# Side-chain substitutions in a minibinder against ribosomal protein uS9A

The binder covered a largely helical surface of small ribosomal subunit protein uS9A, where exposed aromatic and aliphatic side chains lay among charged residues and neighbouring loops. All structures and binding outcomes were computed, and none was measured.

Target sequence: MSAVPSVQTFGKKKSATAVAHVKAGKGLIKVNGSPITLVEPEILRFKVYEPLLLVGLDKFSNIDIRVRVTGGGHVSQVYAIRQAIAKGLVAYHQKYVDEQSKNELKKAFTSYDRTLLIADSRRPEPKKFGGKGARSRFQKSYR

Starting minibinder, 63 residues: GEREEGLRTAEELIRIARRANISEEARRMALEMLELIREQLRRGIGVRRKLRLLRAALRRAEQ

Co-folded model of the target and the binder:
Amino acid sequence: MSAVPSVQTFGKKKSATAVAHVKAGKGLIKVNGSPITLVEPEILRFKVYEPLLLVGLDKFSNIDIRVRVTGGGHVSQVYAIRQAIAKGLVAYHQKYVDEQSKNELKKAFTSYDRTLLIADSRRPEPKKFGGKGARSRFQKSYR
Amino acid sequence: GEREEGLRTAEELIRIARRANISEEARRMALEMLELIREQLRRGIGVRRKLRLLRAALRRAEQ
């Protein structure tokens, strides 16, 4: 089986997780088996279009994108999908086009809305390592 | 004024999308985006940013 250029990326927002498979193709873009033009809710549909329009309609005519999204609500899923697609386009350009086109795309995404590429991060346990393990200082009052 | 200008811009972009050198899937998607934008314009919903982004994408494909 000849290798077809392909990459897999992930987008996340709250409890929503999206996986994008980007490969050489003819511009087919689906979300959970349905065309991207049917993403609900309609008022947020343009949000998933943003990475496609920023890369250029001529640039994605040679790729197919398939996204699976689970978890979260409609809003979170929309943002997870858009992040997965944006990361997938960057990864595809890095691996199969060239570094200059990847850097230009990354810059365009970041200038428009950096959440296209930056995952929403929680504050997990920020005190795992404070860099200062010893408790010799006592900023609060002494106990 | 502004609604009429937006509708005229959308019609121009529809003509560009029909003849752009892009895949049939990309063309269908662009036309569906533009139809949604026209409907939003008729309802008085602001679409200026959406039109600017779509115009830029289509003019790059038009060359």

The binder's second and third helices faced a stretch of the target running from Glu42 to Ser61, with further contacts near target Lys26, Thr37 and Tyr112. Each step altered the parent, meaning the best design up to that point, and was compared with it. Substitutions always refer to the binder, and target residues are identified as such.

## 1. Lys50Tyr + Ala61Tyr

Both positions were in the third helix, where Lys50 rested on target Phe46 and Ala61 grazed target Asp58. Predicted binding was essentially unchanged, and the parent was kept. Tyr50 added contact with target Glu50, and binder Arg60 formed a salt bridge with target Asp58, but binder Glu32 lost its hydrogen bond to target Thr37. Gains and losses may have cancelled.

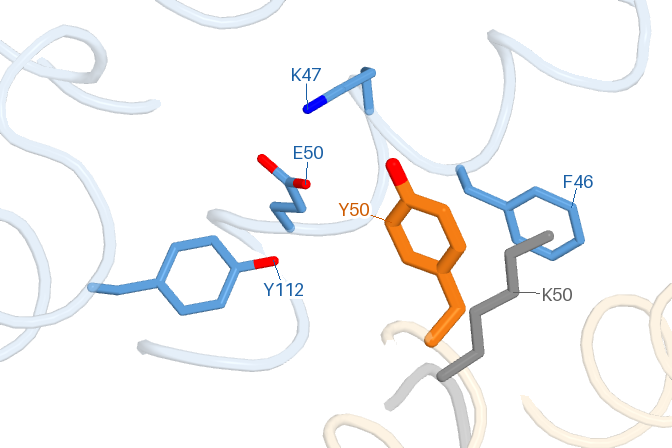
Lys50Tyr near target Phe46, Lys47, Glu50 and Tyr112, with the old side chain gray, the new one orange and target residues blue. The close-ups each come from a single predicted structure, whose polar contacts are dashed; the text follows the consensus of the predictions, so the two can differ.

## 2. Leu36Ile

Leu36, in the second helix, lay against target Glu42. The variant was predicted to bind worse. Isoleucine scarcely reached that glutamate, and hydrogen bonds to target Lys26 and Thr37 disappeared. Although the two residues are isomers, isoleucine branches closer to the backbone, and its shape probably fitted less well.

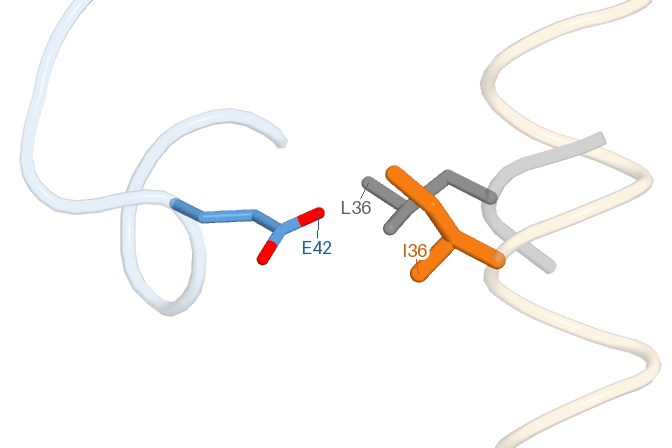
Leu36Ile beside target Glu42.

## 3. Met29Thr + Met33Lys

These methionines sat a turn apart on the second helix, Met29 against target Ile29, Leu52 and Phe60, and Met33 against target Tyr49 and Leu53. The pair was predicted to bind far worse, with no reliable placement on the target. A short polar residue and a charged one were probably poor covers for this hydrophobic patch, though their effects were not separated.

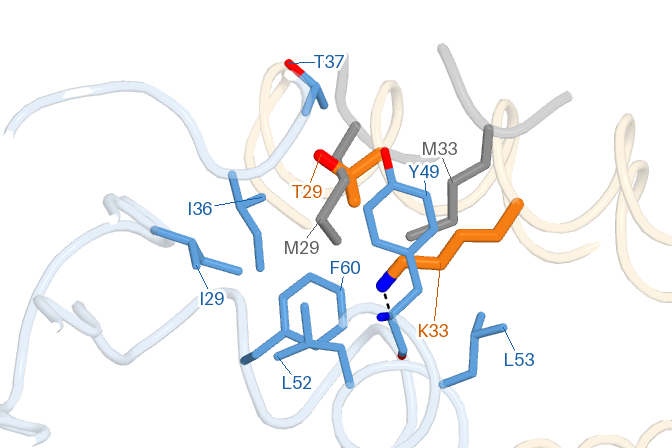
Met29Thr + Met33Lys with target Ile29, Tyr49, Leu52, Leu53 and Phe60.

## 4. Ile22Gln + Ser23Ala + Lys50Tyr

In the loop before the second helix, Ile22 touched target Leu57 and Asp58, while Ser23 hydrogen-bonded to target Lys26 and Ser61. Lys50 lay on target Phe46. Predicted binding fell sharply, and the pose became uncertain. Since Tyr50 had been tolerated in step 1, the loop substitutions, which removed a hydrophobic side chain and a hydroxyl, were the likelier cause.

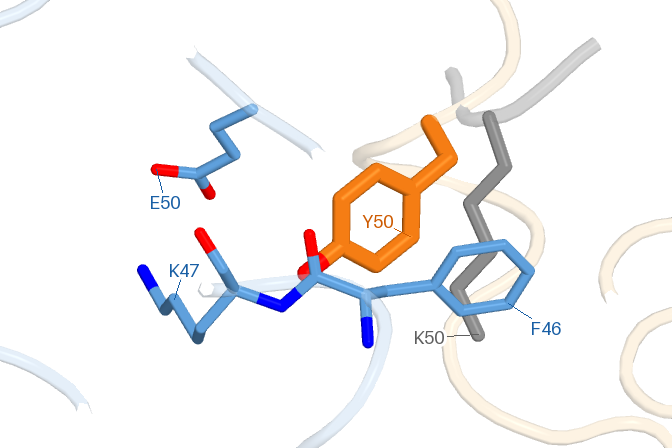
Lys50Tyr near target Phe46, Lys47 and Glu50.

## 5. Lys50Arg + Leu54Glu

Lys50 contacted target Phe46, and binder Leu54, one turn along, contacted target Leu53. This design was predicted to bind much worse and had no dependable pose. Arginine preserved the positive charge, whereas glutamate brought a carboxylate to a hydrophobic contact, plausibly the more disruptive change.

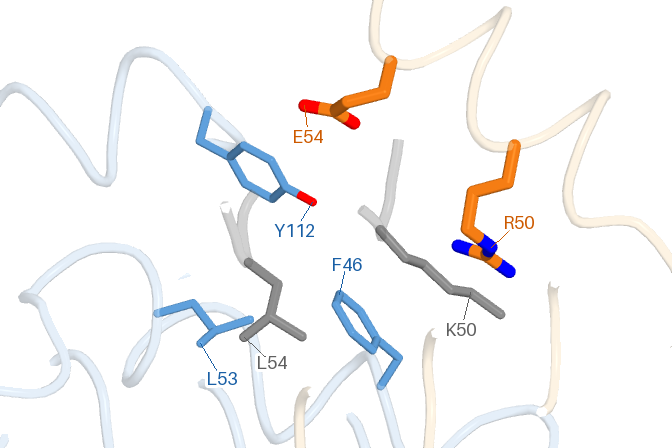
Lys50Arg + Leu54Glu overlaid on the parent's pose, with target Phe46, Leu53 and Tyr112.

## 6. Leu54Asn

Binder Leu54, the neighbour of target Leu53, was replaced alone. A large loss of predicted binding followed, and the binder could not be placed with confidence. Asparagine is similar in size to leucine but polar. Together with step 5, this suggested that the site needed a nonpolar side chain, and that even an uncharged amide was costly.

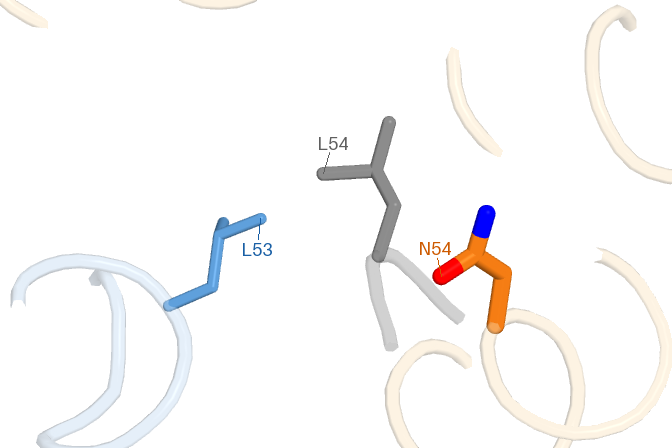
Leu54Asn overlaid on the parent's pose, beside target Leu53.

## 7. Leu36Asn + Leu53Ala

Leu36 met target Glu42, while binder Leu53 nestled among target Glu50, Leu53, Leu54 and Tyr112. The variant was predicted to bind far worse. Asn36 only brushed the glutamate, and Ala53 made no lasting contact. Emptying the space around position 53 probably mattered, although step 2 had shown position 36 to be sensitive too.

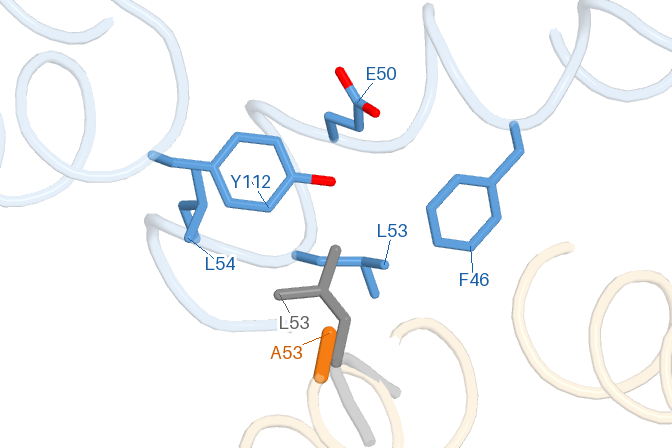
Leu53Ala with target Phe46, Glu50, Leu53, Leu54 and Tyr112.

## 8. Lys50Arg + Ala57Val

Lys50 rested on target Phe46, and Ala57, in the third helix, sat against target Leu53 and Leu57. The combination was predicted to bind worse. Both new residues kept those partners, but binder Ser23 lost its hydrogen bonds to target Lys26 and Ser61. Valine's extra bulk may have shifted the binder, though arginine could also have contributed.

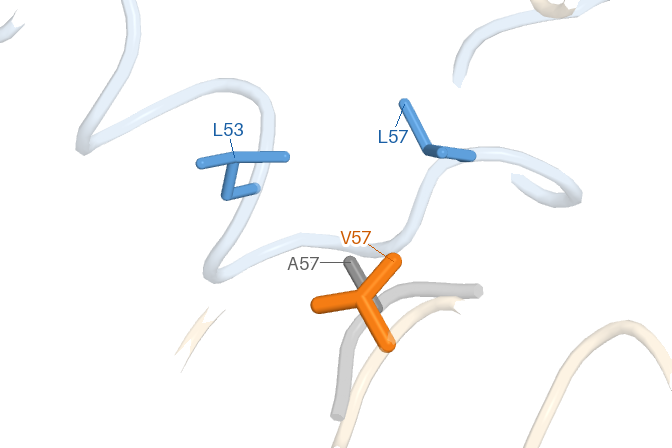
Ala57Val beside target Leu53 and Leu57.

## 9. Ile22Val + Leu53Arg + Leu58Met

Binder Ile22 and Leu58 both touched target Leu57, and binder Leu53 lay beside target Leu54 and Tyr112. Predicted binding deteriorated greatly, leaving no trustworthy pose. Valine and methionine retained nonpolar character, so the charged arginine in a mostly hydrophobic site was the leading suspect.

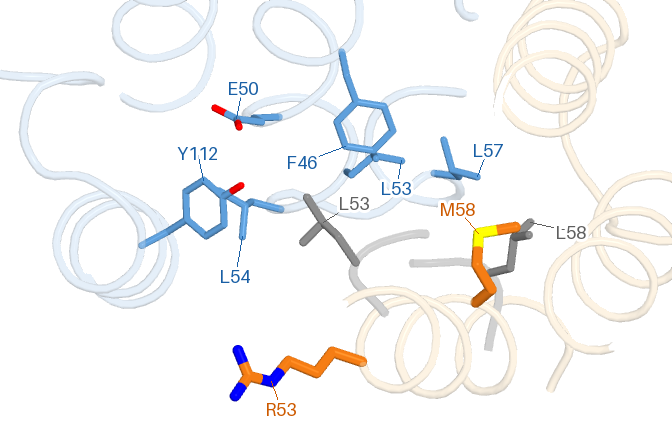
Leu53Arg + Leu58Met overlaid on the parent's pose, with target Phe46, Leu53, Leu54, Leu57 and Tyr112.

## 10. Lys50Glu

This substitution reversed the charge of the residue lying on target Phe46. It was predicted to bind better and became the parent. Binder Glu50 still lay on the ring, binder Ile45 reached target Ile43, and binder Arg49 gained a hydrogen bond to the backbone of target Tyr112, while the loop's bonding rearranged. An acid may have suited the surroundings of target Lys47, although no salt bridge to it appeared.

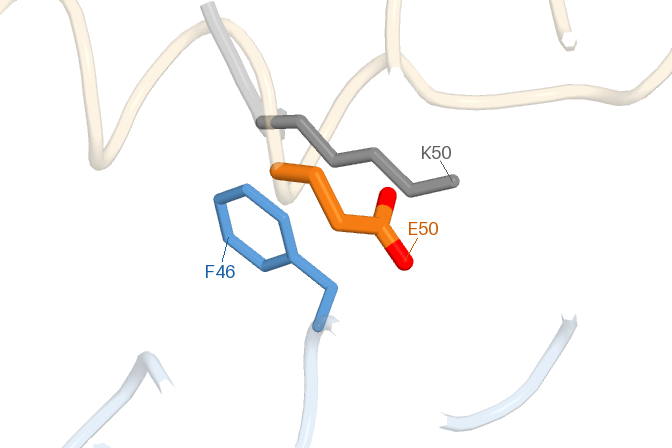
Lys50Glu beside target Phe46.

## 11. Ile22Tyr + Met33Trp

Ile22 touched target Leu57, and Met33 lay against target Tyr49 and Leu53. With both made aromatic, the design was predicted to bind far worse and lacked a credible pose. Large, rigid rings probably could not occupy the space held by slimmer side chains, but either substitution could have been responsible.

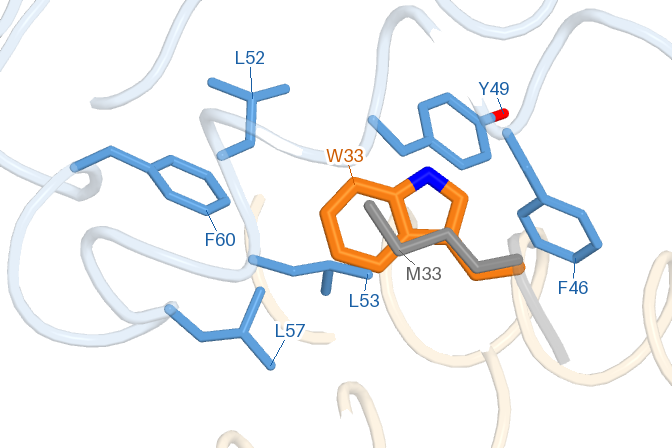
Met33Trp with target Phe46, Tyr49, Leu52, Leu53, Leu57 and Phe60.

## 12. Met29Ile + Arg49Val

Met29 contacted target Ile29 and Phe60. Arg49, in the third helix, hydrogen-bonded to target Tyr112 but lay near the like charge of target Lys47. Predicted binding stayed about level, so the parent remained. The new isoleucine kept methionine's partners, whereas Val49 hardly touched the tyrosine. Relief of charge repulsion may have offset the lost hydrogen bonds.

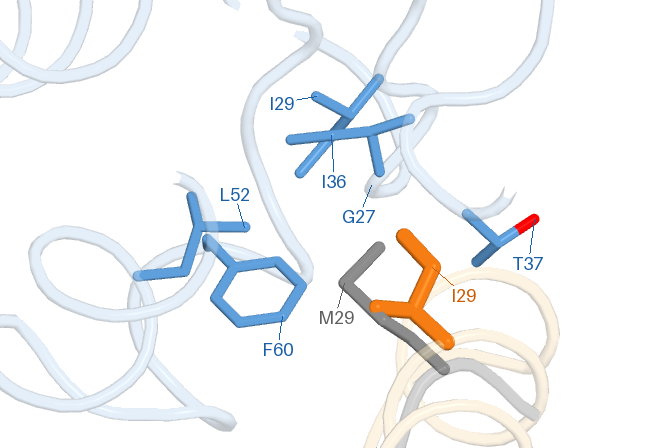
Met29Ile with target Ile29, Ile36, Thr37, Leu52 and Phe60.

## 13. Thr9Val + Glu50Lys + Ala57Val

Thr9, in the first helix, had no persistent target contact. Binder Glu50 lay on target Phe46, and Ala57 on target Leu53 and Leu57. The result was predicted to bind much worse. Positions 50 and 57 kept their partners, but binder Arg49 lost a hydrogen bond to target Tyr112. Undoing step 10 probably explained part of the decline, and Val57 had also accompanied the loss in step 8.

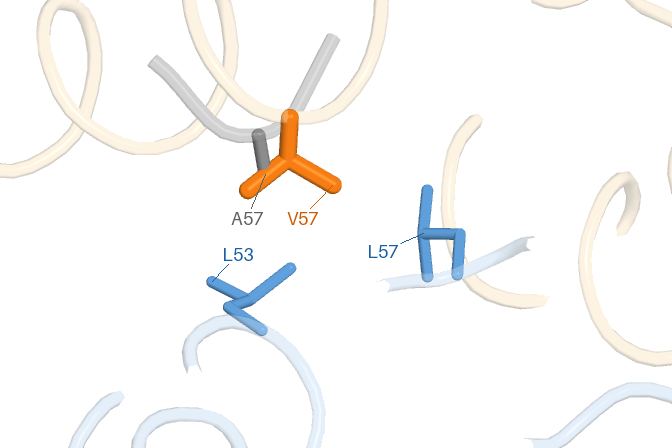
Ala57Val against target Leu53 and Leu57.

## 14. Glu2Pro + Ile37Ala

Glu2, at the start of the first helix, made no regular target contact, and Ile37, in the second, touched target Phe46. The pair was predicted to bind better and was carried forward. Ala37 still met the ring, binder Leu36 now joined it, and binder Gln40 hydrogen-bonded to the backbone of target Glu42. The smaller residue may have let the helix settle closer, although proline, often tolerated at helix starts, could also have helped.

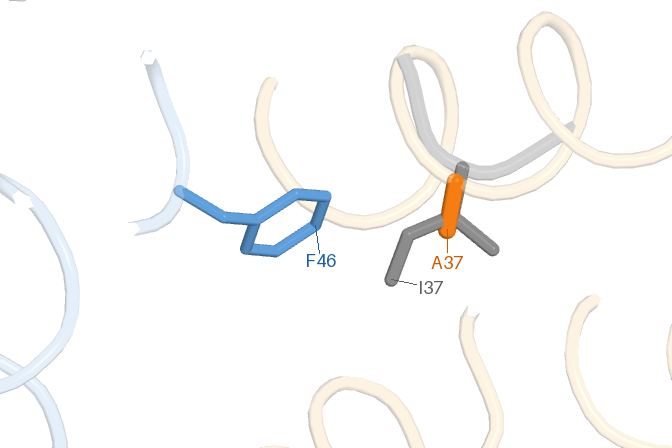
Ile37Ala beside target Phe46.

## 15. Leu53Lys

Binder Leu53 was in contact with target Leu53, Leu54 and Tyr112. Its replacement alone was predicted to bind far worse. Lysine still reached target Leu54 and Tyr112 but no longer met target Leu53. Consistent with the alanine and arginine variants, this position appeared to need both bulk and nonpolar character.

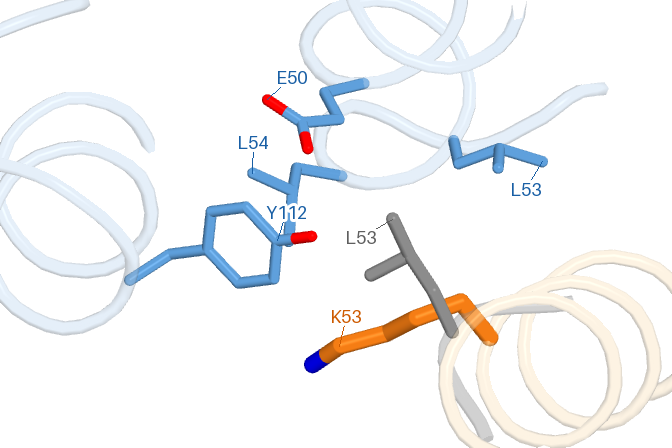
Leu53Lys with target Glu50, Leu53, Leu54 and Tyr112.

## 16. Glu25Asn + Leu36Tyr

Glu25, early in the second helix, grazed target Lys26 and Gly27, while Leu36 lay against target Glu42, Arg45 and Phe46. Predicted binding weakened. Asn25 rested on target Gly27, and Tyr36 lost target Arg45. Binder Ala37 also left target Phe46, and Gln40 lost its hydrogen bond, suggesting that the larger ring disturbed the closer fit from step 14.

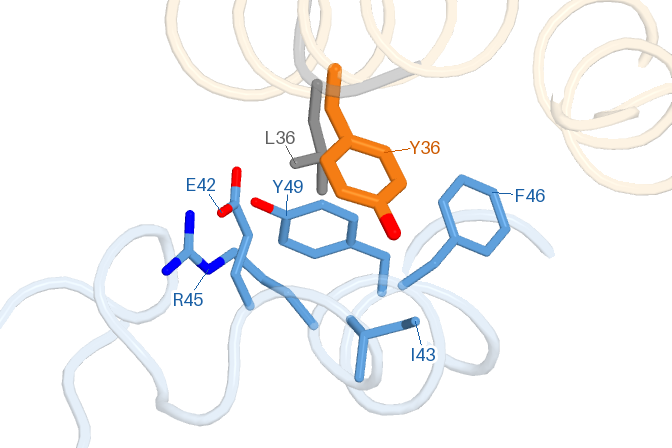
Leu36Tyr with target Glu42, Ile43, Arg45, Phe46 and Tyr49.

## 17. Ile22Leu + Arg43Asp + Leu54Lys

Ile22 touched target Leu57, Arg43 at the end of the second helix formed a salt bridge with target Glu42, and binder Leu54 met target Phe46 and Leu53. The variant was predicted to bind far worse, and its position on the target was unresolved. Aspartate could have repelled the glutamate, and lysine again made position 54 polar. Either might have sufficed.

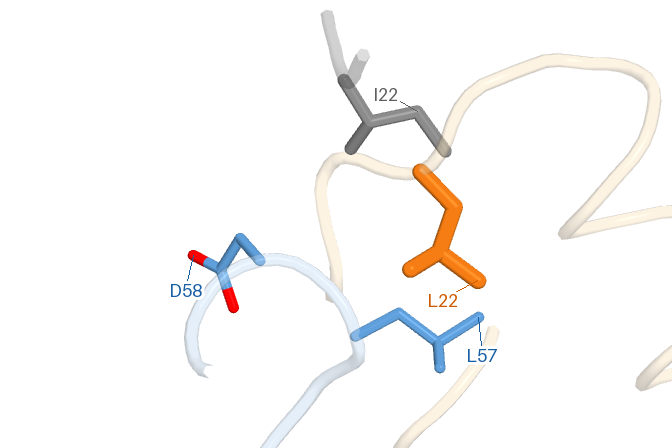
Ile22Leu near target Leu57 and Asp58.

## 18. Leu36Gln + Arg49Lys + Leu58Trp

Leu36 contacted target Glu42, Arg45 and Phe46, Arg49 hydrogen-bonded to target Tyr112, and Leu58 touched target Leu57. Together, the substitutions were predicted to bind worse. Gln36 gained hydrogen bonds to target Thr37 and Tyr49, but Lys49 only skimmed target Tyr112 and Trp58 had no stable contact. Binder Leu54 and Ala57 also lost hydrophobic partners, and the new polar bonds apparently did not compensate.

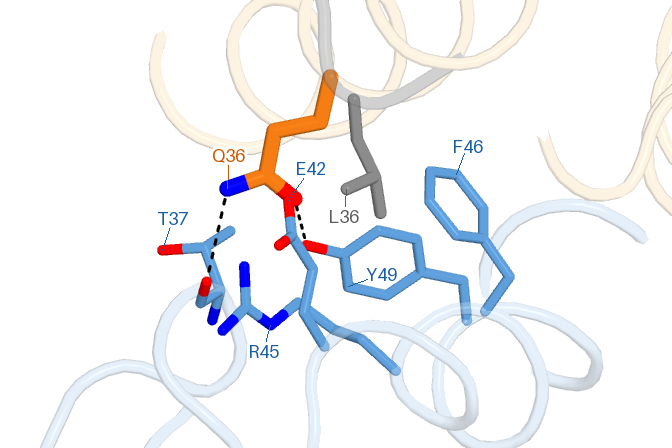
Leu36Gln with target Thr37, Glu42, Arg45, Phe46 and Tyr49.

## 19. Leu7Tyr + Glu25Asn + Ala30Val

Leu7, in the first helix, had no consistent target contact. In the second helix, Glu25 grazed target Lys26 and Gly27, and Ala30 just reached target Leu57. The design was predicted to bind better and replaced the parent. Asn25 hydrogen-bonded to the backbone of target Lys26, Val30 packed against target Leu57, and Tyr7 remained off the interface. Both new contacts were plausible contributors, but neither was isolated, and Asn25 had also been present in the weaker variant of step 16.

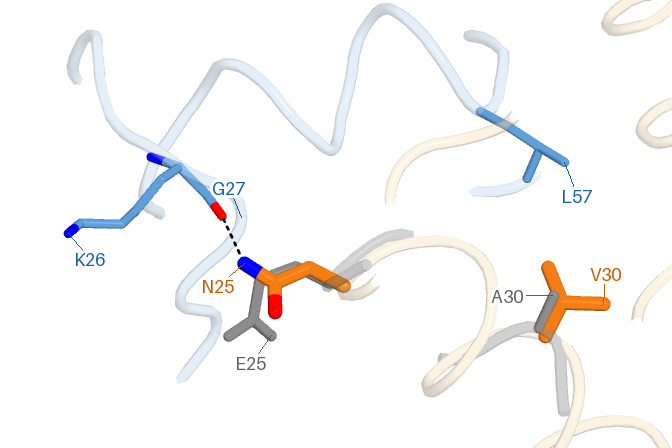
Glu25Asn + Ala30Val with target Lys26, Gly27 and Leu57.

## The final design and the target's preferences

The best design came from step 19 and carried Glu2Pro + Leu7Tyr + Glu25Asn + Ala30Val + Ile37Ala + Lys50Glu. It was predicted to bind far better than the starting minibinder, with a confidently modelled interface.

Final sequence: GPREEGYRTAEELIRIARRANISENARRMVLEMLELAREQLRRGIGVRRELRLLRAALRRAEQ

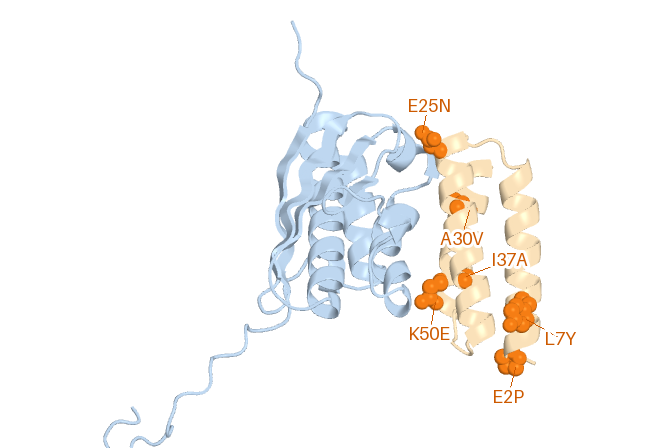
The final complex, with the target pale blue, the binder pale orange and side chains that differ from the start shown as orange spheres.

The predictions favored nonpolar coverage of target Phe46, Tyr49, Leu53, Leu54, Leu57 and Phe60. Single substitutions gave the clearest evidence, supporting leucine at binder positions 53 and 54, leucine over isoleucine at 36, and glutamate over lysine at 50.

Combined substitutions suggested, less firmly, methionine or isoleucine at binder position 29, methionine at 33, isoleucine at 22, valine at 30, and alanine at 37 and 57. Around this core, the favored design used Asn25 and Gln40 to bond to the target's backbone and Arg43 to pair with target Glu42. Binder Arg49 bonded to target Tyr112 but appeared replaceable.

The predictions disfavored polar or charged residues in the hydrophobic core, above all at binder positions 53 and 54. Variants with aromatic rings at 22, 33, 36 or 58, or valine at 57, also fared poorly, so added bulk appeared useful only where there was room for it.